Changing a minibinder against an ESX-1 secretion-associated protein

The binder covered a largely helical surface of an ESX-1 secretion-associated protein from Mycobacteriaceae, where aromatic and aliphatic side chains lay among charged and polar ones. The 72-residue minibinder met this surface with its first and third helices.

Target sequence: MSDNLGAGAPFRVDYTELKKFAQEHDLNAEELTQWAAGDPDFPERYLATHGKVNFGTYLKIREFMASKQIAGTAFAEHNLQTSTALRAAVTATKATEEANAAAITATKMV

Starting binder sequence: MSSSREPMKEKKLFDETEEAIEKILKALEDGTLTPKEAIEILEERAKKIEHKSPFSALFYRTLKEGVKDDNN

Modelled complex:
């Protein structure tokens, strides 16, 4: 894509590594979305197997599963924002490298 | 770019917490643990993990309160 101006360039970006990290965050977001949905039947399975003598514990499980859903959704969104930022960094770095290469070429034409 | 508090690390610790809680609840059901013993274990586990995962510690303590309410 861009010309390599030879050994000794002060900065090189490994686009493959940045894209890999973005992909990992996309996969994390998918996993966290499924995790946030969880097992909606779990509180009811607890109630059915432990009866009314453990009703307070059932209520706490139910309450916490709602909190997990909220937290998991926020975790997934954080990963998507990170993936977006990584992909934007690739684009911006490519633009900077192209501008630097053009500036070097213009200097040599003088 | 790396974060010491990444959401996937939180998920991993919470999944381990869910497994531990399922074992504690099963032990309560089959009589292997008394309610008092379960309350003590839940608090001990909350203290052990709270620096790494405050969310997982909250889960342990929330369930501790539920067990206490059921056995007051």
């Amino acid at each position: 894509m861009s010309d390599n101006l030879g050994a000794g360039a002060p900065f090189r970006v490994d686009y493959t590594e940045l894209k890999k990290f973005a992909q990992e965050h996309d996969l994390n977001a998918e996993e966290l979305t499924q995790w946030a949905a969880g097992d909606p039947d779990f509180p009811e399975r607890y109630l059915a197997t432990h009866g009314k003598v453990n009703f307070g514990t059932y209520l706490k499980i139910r309450e916490f599963m709602a909190s997990k859903q909220i937290a998991g959704t926020a975790f997934a969104e954080h990963n998507l924002q990170t993936s977006t930022a990584l992909r934007a960094a690739v684009t911006a770095t490519k633009a900077t490298e192209e501008a630097n290469a053009a500036a070097i070429t213009a200097t040599k034409m003088v | 770019m790396s974060s010491s508090r990444e959401p996937m690390k939180e998920k991993k610790l919470f999944d381990e917490t869910e497994e531990a809680i399922e074992k504690i609840l099963k032990a309560l059901e089959d009589g292997t643990l008394t309610p008092k013993e379960a309350i003590e274990i839940l608090e001990e586990r909350a203290k052990k993990i709270e620096h790494k995962s405050p969310f997982s510690a909250l889960f342990y303590r929330t369930l501790k309160e539920g067990v206490k309410d059921d056995n007051n």

Every structure and outcome here came from computer prediction, and none was measured in an experiment. Each mutant was made from and compared with the parent sequence, meaning the best design up to that point.

The first change, F59M, replaced a ring in binder helix 3 that rested against target F64 and M65. The mutant was predicted to bind more weakly. The model could not place it reliably on the target, which suggested that a flexible methionine was a poor substitute for a flat aromatic ring.

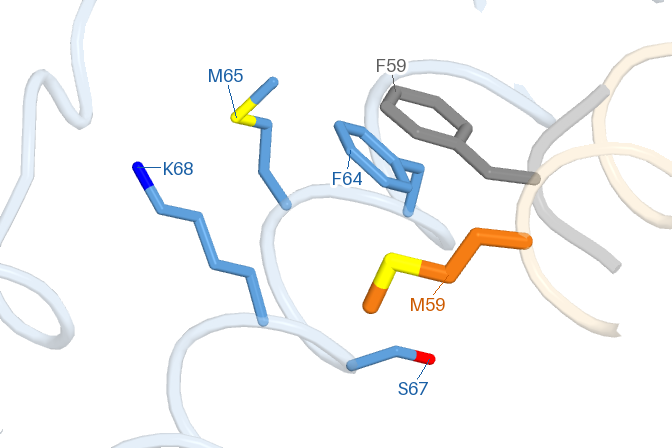
F59M near target F64 and M65, with the old side chain in gray, the new one in orange and target residues in blue. Only one of the repeated predictions is pictured each time, with dashes for its possible hydrogen bonds; the description keeps to bonds found in a majority of the models.

F59Y added a hydroxyl to that same ring beside target F64 and M65. Predicted binding was tighter, and this became the parent sequence. Y59 still lay against target F64, which binder T62 now reached too. Keeping the ring probably preserved the packing, though no contact explained a benefit from the hydroxyl itself.

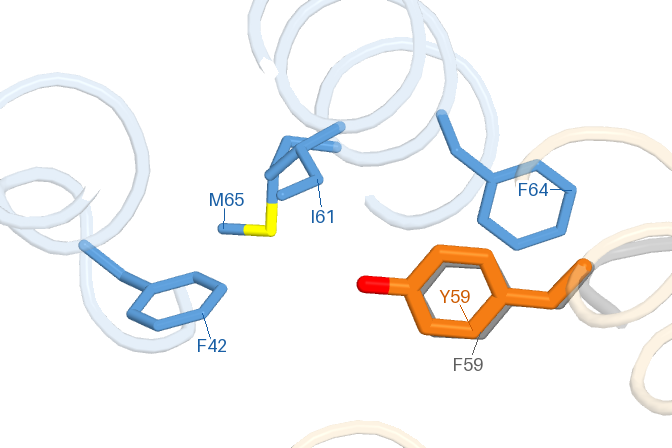
F59Y with target F42, I61, F64 and M65.

In helix 1, L25V shortened a side chain that touched target Y46. By the model, this mutant was less likely to bind. Valine still met Y46, while binder L63 traded target K60 for T57. The shorter, beta-branched residue may have fitted less snugly or suited the helix less well.

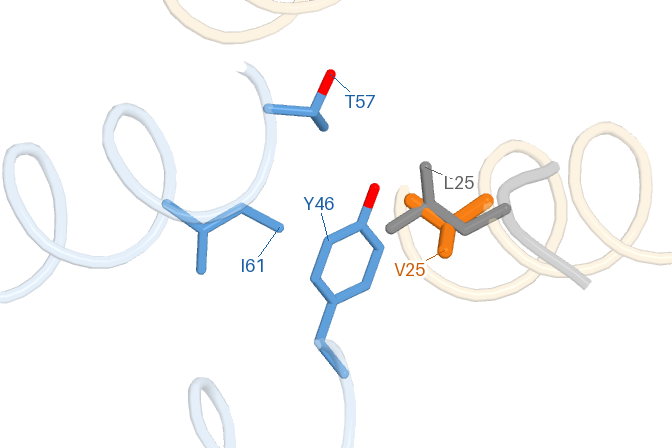
L25V with target Y46, T57 and I61.

E22M replaced a helix 1 glutamate that had no consistent partner on the target. The change was predicted to be tolerated, without a gain, and was not kept. M22 reached target F42, and binder M1 met target F21, but these added contacts apparently contributed little.

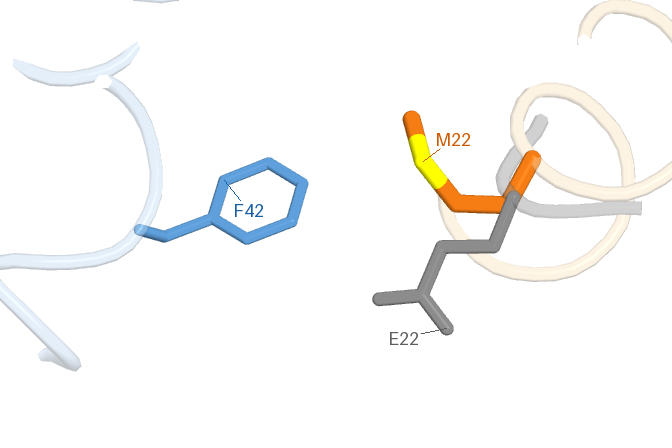
E22M beside target F42.

D70E lengthened an aspartate at the end of helix 3, which lay against target N54 and G56 and hydrogen-bonded to T57 and to the backbone of G56 and T57. The model predicted weaker binding. Glutamate held on to N54 and T57 but lost G56, and binder L63 left target K60. The extra methylene probably pushed the carboxylate beyond its best position.

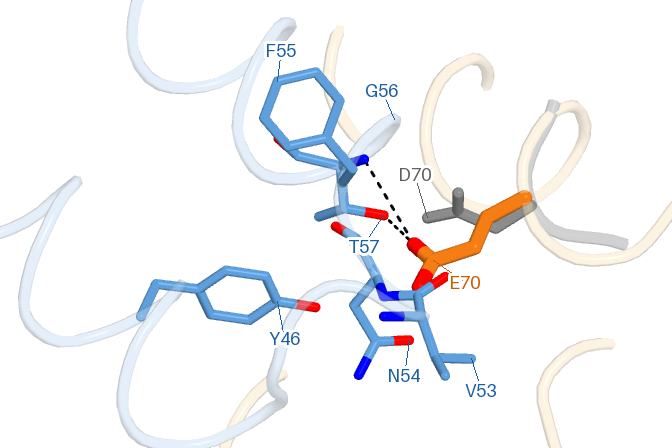
D70E with target N54, G56 and T57.

The next mutant paired R45K, at a helix 2 position without lasting target contact, with the same D70E beside target N54, G56 and T57. The pair was predicted to be damaging. K45 found no partner, while E70 bonded to T57 and to the backbone of target N54 and F55 in place of G56 and T57. As D70E had fared poorly alone, it was the likelier cause.

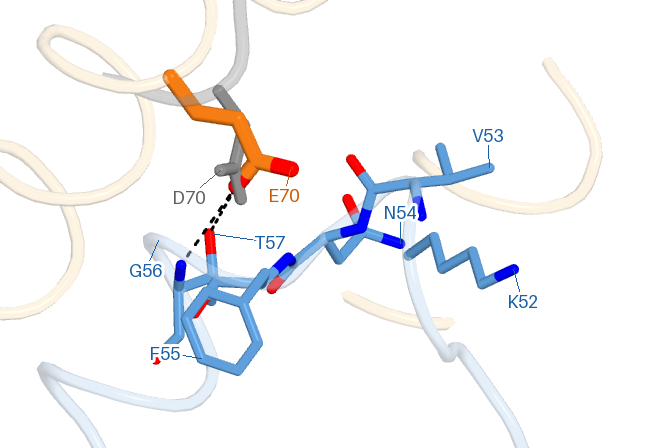
D70E in the double mutant, with target N54, F55, G56 and T57.

F55L exchanged a helix 3 ring that contacted target F64, S67, K68 and A71 for a smaller, branched side chain. This mutant was predicted to bind far more tightly and became the parent sequence. Leucine gave up S67, kept the others and reached target W35, although binder T62 lost target F64 and binder L63 lost target K60. Its shape seemed to fit between W35 and F64 better than the rigid ring had.

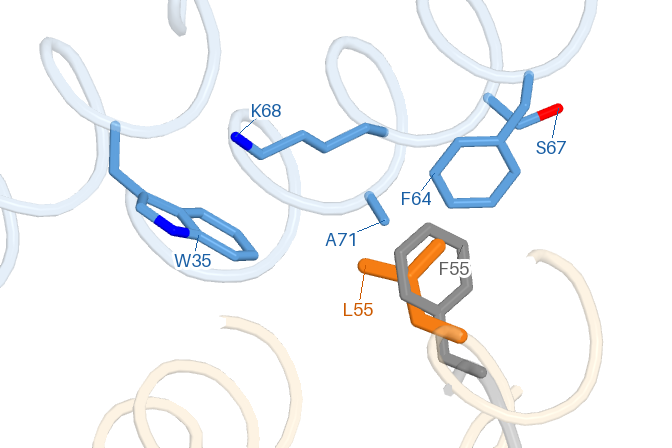
F55L with target W35, F64, S67, K68 and A71.

Near the binder's amino terminus, R5Y replaced an arginine that only grazed target H78. Predicted binding was essentially unchanged, so arginine stayed. Tyrosine merely brushed target H25, and binder E29 made contact with target H50. Neither side chain at position 5 appeared engaged enough to matter.

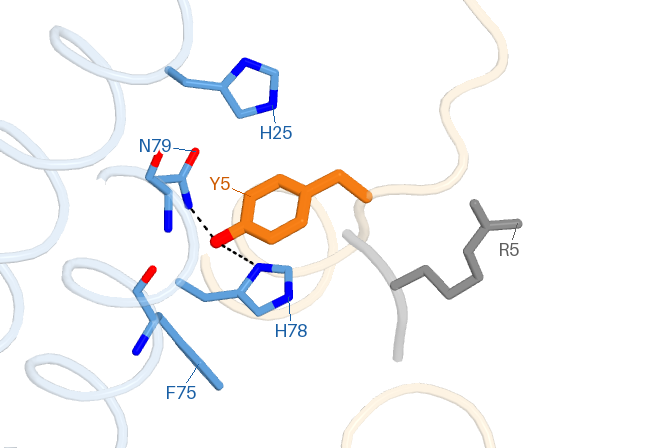
R5Y with target H25, F75, H78 and N79.

K11V altered a helix 1 lysine that lay along target E31, L32 and W35 and formed a salt bridge with E31. The mutant was less likely to bind, by the model. Valine retained only W35, and new contacts from binder S4 and R5 around target E24 and N28 did not compensate. Lysine probably served both as a long nonpolar surface and as a positive charge.

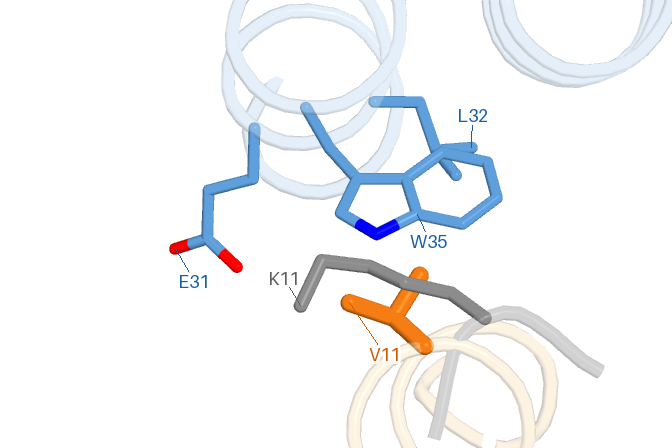
K11V with target E31, L32 and W35.

F14P put proline in place of a helix 1 ring nestled among target W35, F64 and K68. The change was predicted to be severely damaging, and no dependable bound structure emerged. Proline lacks both the aromatic surface and the backbone NH that a helix uses, so packing and fold may both have suffered.

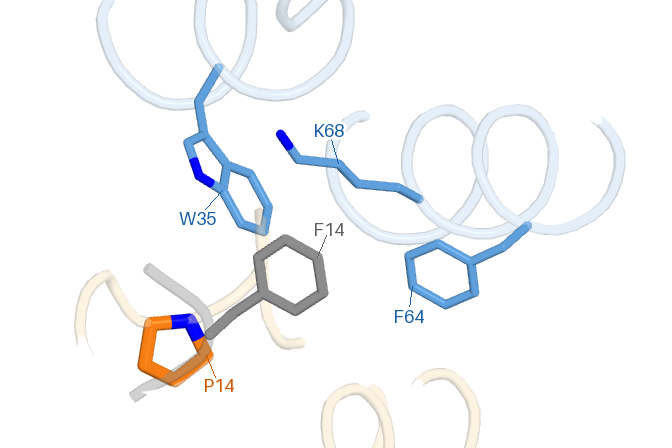
F14P laid onto the earlier design's pose, with target W35, F64 and K68.

L55M and E65F came together in helix 3, where leucine touched target W35, F64, K68 and A71 and glutamate skimmed target K60. Much weaker binding was predicted. M55 lost W35, F65 remained at the fringe of K60, and some contacts slipped elsewhere, including binder K11 with target L32. Losing leucine's fit was a plausible cause, but neither change was tried alone.

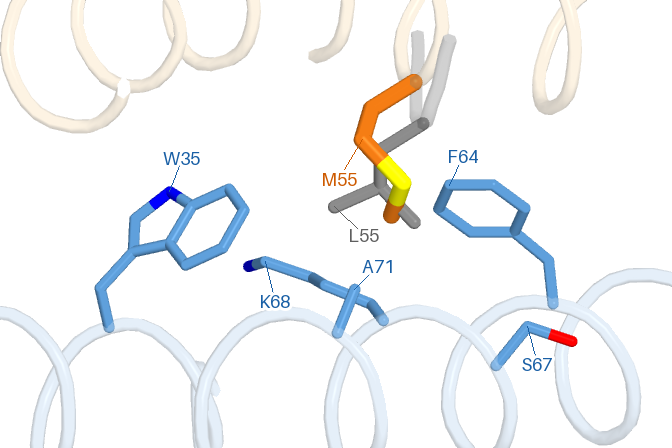
L55M with target W35, F64, K68 and A71.

F14E and E18W replaced, respectively, the ring against target W35, F64 and K68 and a glutamate that formed a salt bridge with K68. The model rated this mutant far less likely to bind and gave it no trustworthy placement. A charge among aromatic residues, the lost salt bridge or tryptophan's bulk could each have contributed.

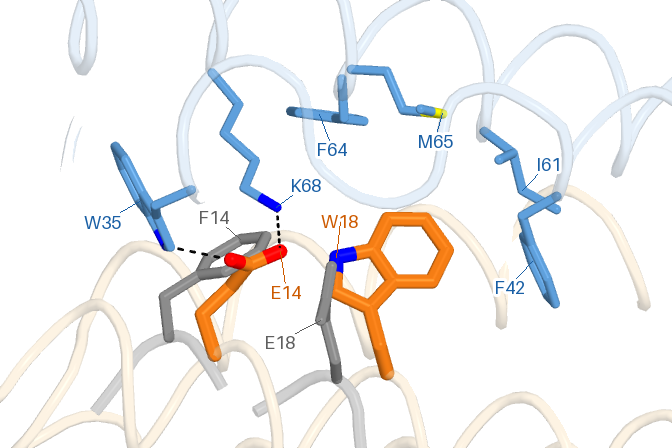
F14E and E18W with target W35, F42, F64 and K68.

F14L, at the same site among target W35, F64 and K68, was combined with G66S, at a helix 3 glycine whose backbone hydrogen-bonded to target T57. Together they were predicted to be highly damaging, and the bound arrangement was too uncertain to read. Leucine may have been too small to replace the ring, or serine may have crowded the close approach to T57.

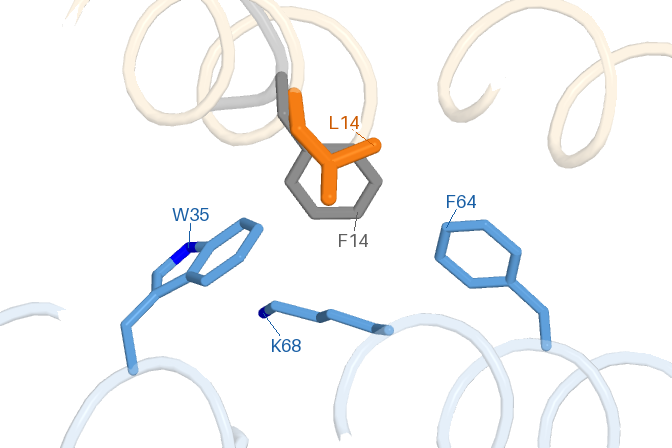
F14L with target W35, F64 and K68.

P7Q and T62S changed a helix 1 proline resting on target F75 and H78 and a helix 3 threonine against target K60. The pair was predicted to be advantageous, and both entered the parent sequence. Q7 kept F75 and hydrogen-bonded to target H78 and N79, while S62 only brushed target K60 and F64. Binder S4 also gained a bond to N79, and the backbone of binder V67 one to target T57. The new polar contacts offered a likely explanation, though the credit could not be assigned to either change.

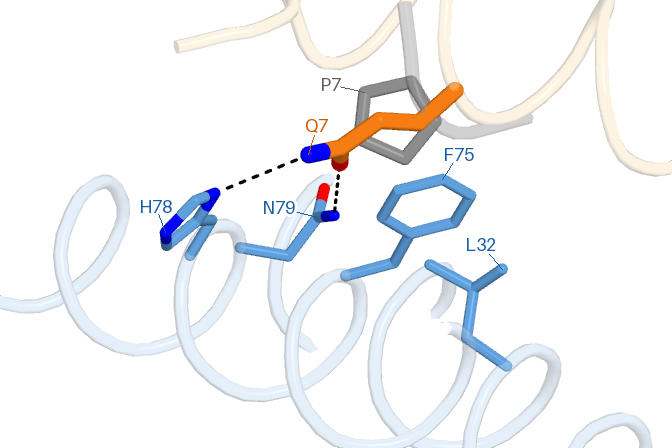
P7Q with target L32, F75, H78 and N79.

E44K reversed a charge in helix 2, at a position with no regular target contact. The change was predicted to be neutral and was not carried forward. Lysine found no partner either, presumably because it sat too far from the target.

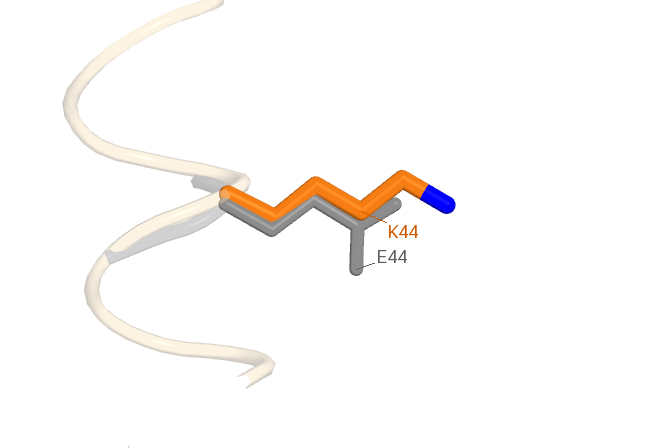
E44K, with no target residue close enough to be drawn.

D70I put a nonpolar side chain where aspartate touched target N54 and hydrogen-bonded to G56 and T57. This mutant was predicted to bind more weakly. Isoleucine made only glancing contact with target V53, N54 and T57, and the backbone bonds from binder G66 and V67 to T57 disappeared too. Taken with D70E, this suggested that both aspartate's polarity and its length held the helix end in place.

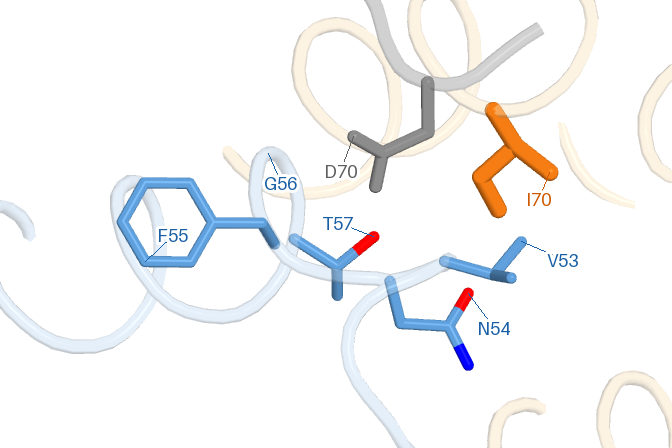
D70I with target V53, N54, G56 and T57.

E18H replaced the helix 1 glutamate paired with target K68. The mutant was about as likely to bind as the parent sequence, by the model, and was set aside. Histidine lay against target F42 instead, perhaps making up for the missing salt bridge.

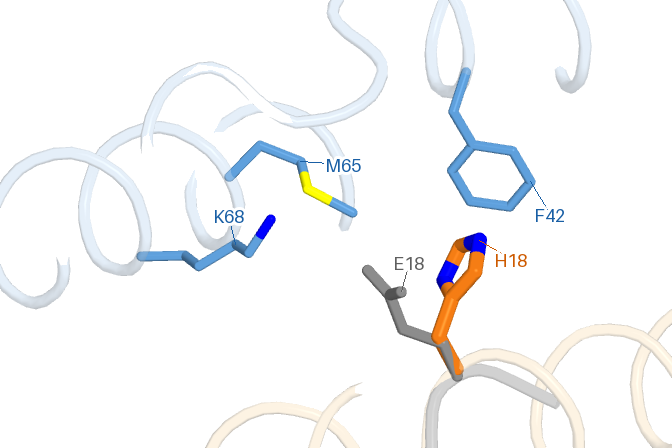
E18H with target F42, M65 and K68.

S4H and K11W changed a serine that hydrogen-bonded to target H25 and N79 and the lysine spanning target E31, L32 and W35. Predicted binding was far weaker, and the model settled on no reliable complex. Losing the salt bridge to E31 would fit the K11V result, but the bulk of either new ring might also have interfered.

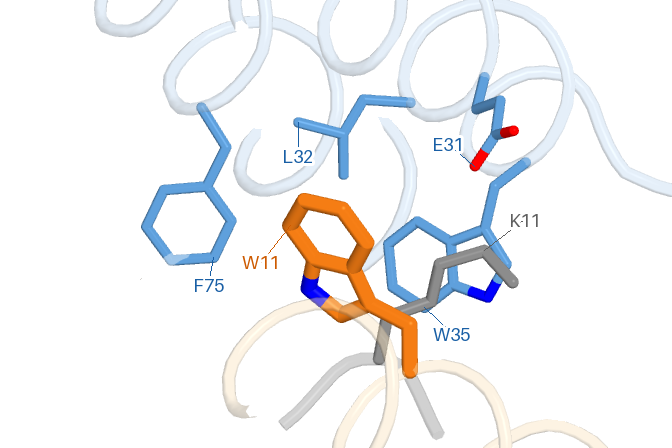
K11W with target E31, L32, W35 and F75.

The best design overall carried P7Q, F55L, Y59 from F59Y, and T62S. It was predicted to bind far more tightly than the starting binder, with a confidently modelled interface.

Final binder sequence: MSSSREQMKEKKLFDETEEAIEKILKALEDGTLTPKEAIEILEERAKKIEHKSPLSALYYRSLKEGVKDDNN

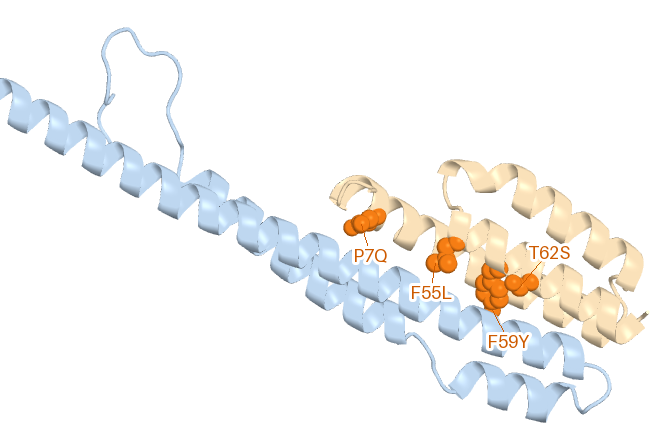
The final complex, with the target in pale blue, the binder in pale orange and side chains that differ from the start as orange spheres.

The predictions favored a binder that covered target W35 and F64 with well-fitted hydrophobic side chains: phenylalanine at binder position 14, leucine at 55 and an aromatic ring, preferably tyrosine, at 59. Leucine was also preferred to valine at 25, against target Y46. Around this core, they favored lysine at 11 for target E31 and a short aspartate at 70 for target G56 and T57. Glutamine at 7, reaching target H78 and N79, was favored in company with serine at 62.

The changes to avoid, by the model, were those that removed the ring at 14 or 59, replaced the lysine at 11, or made position 70 longer or nonpolar. The single changes tried at 5, 18, 22 and 44 made little predicted difference, even when they added a contact.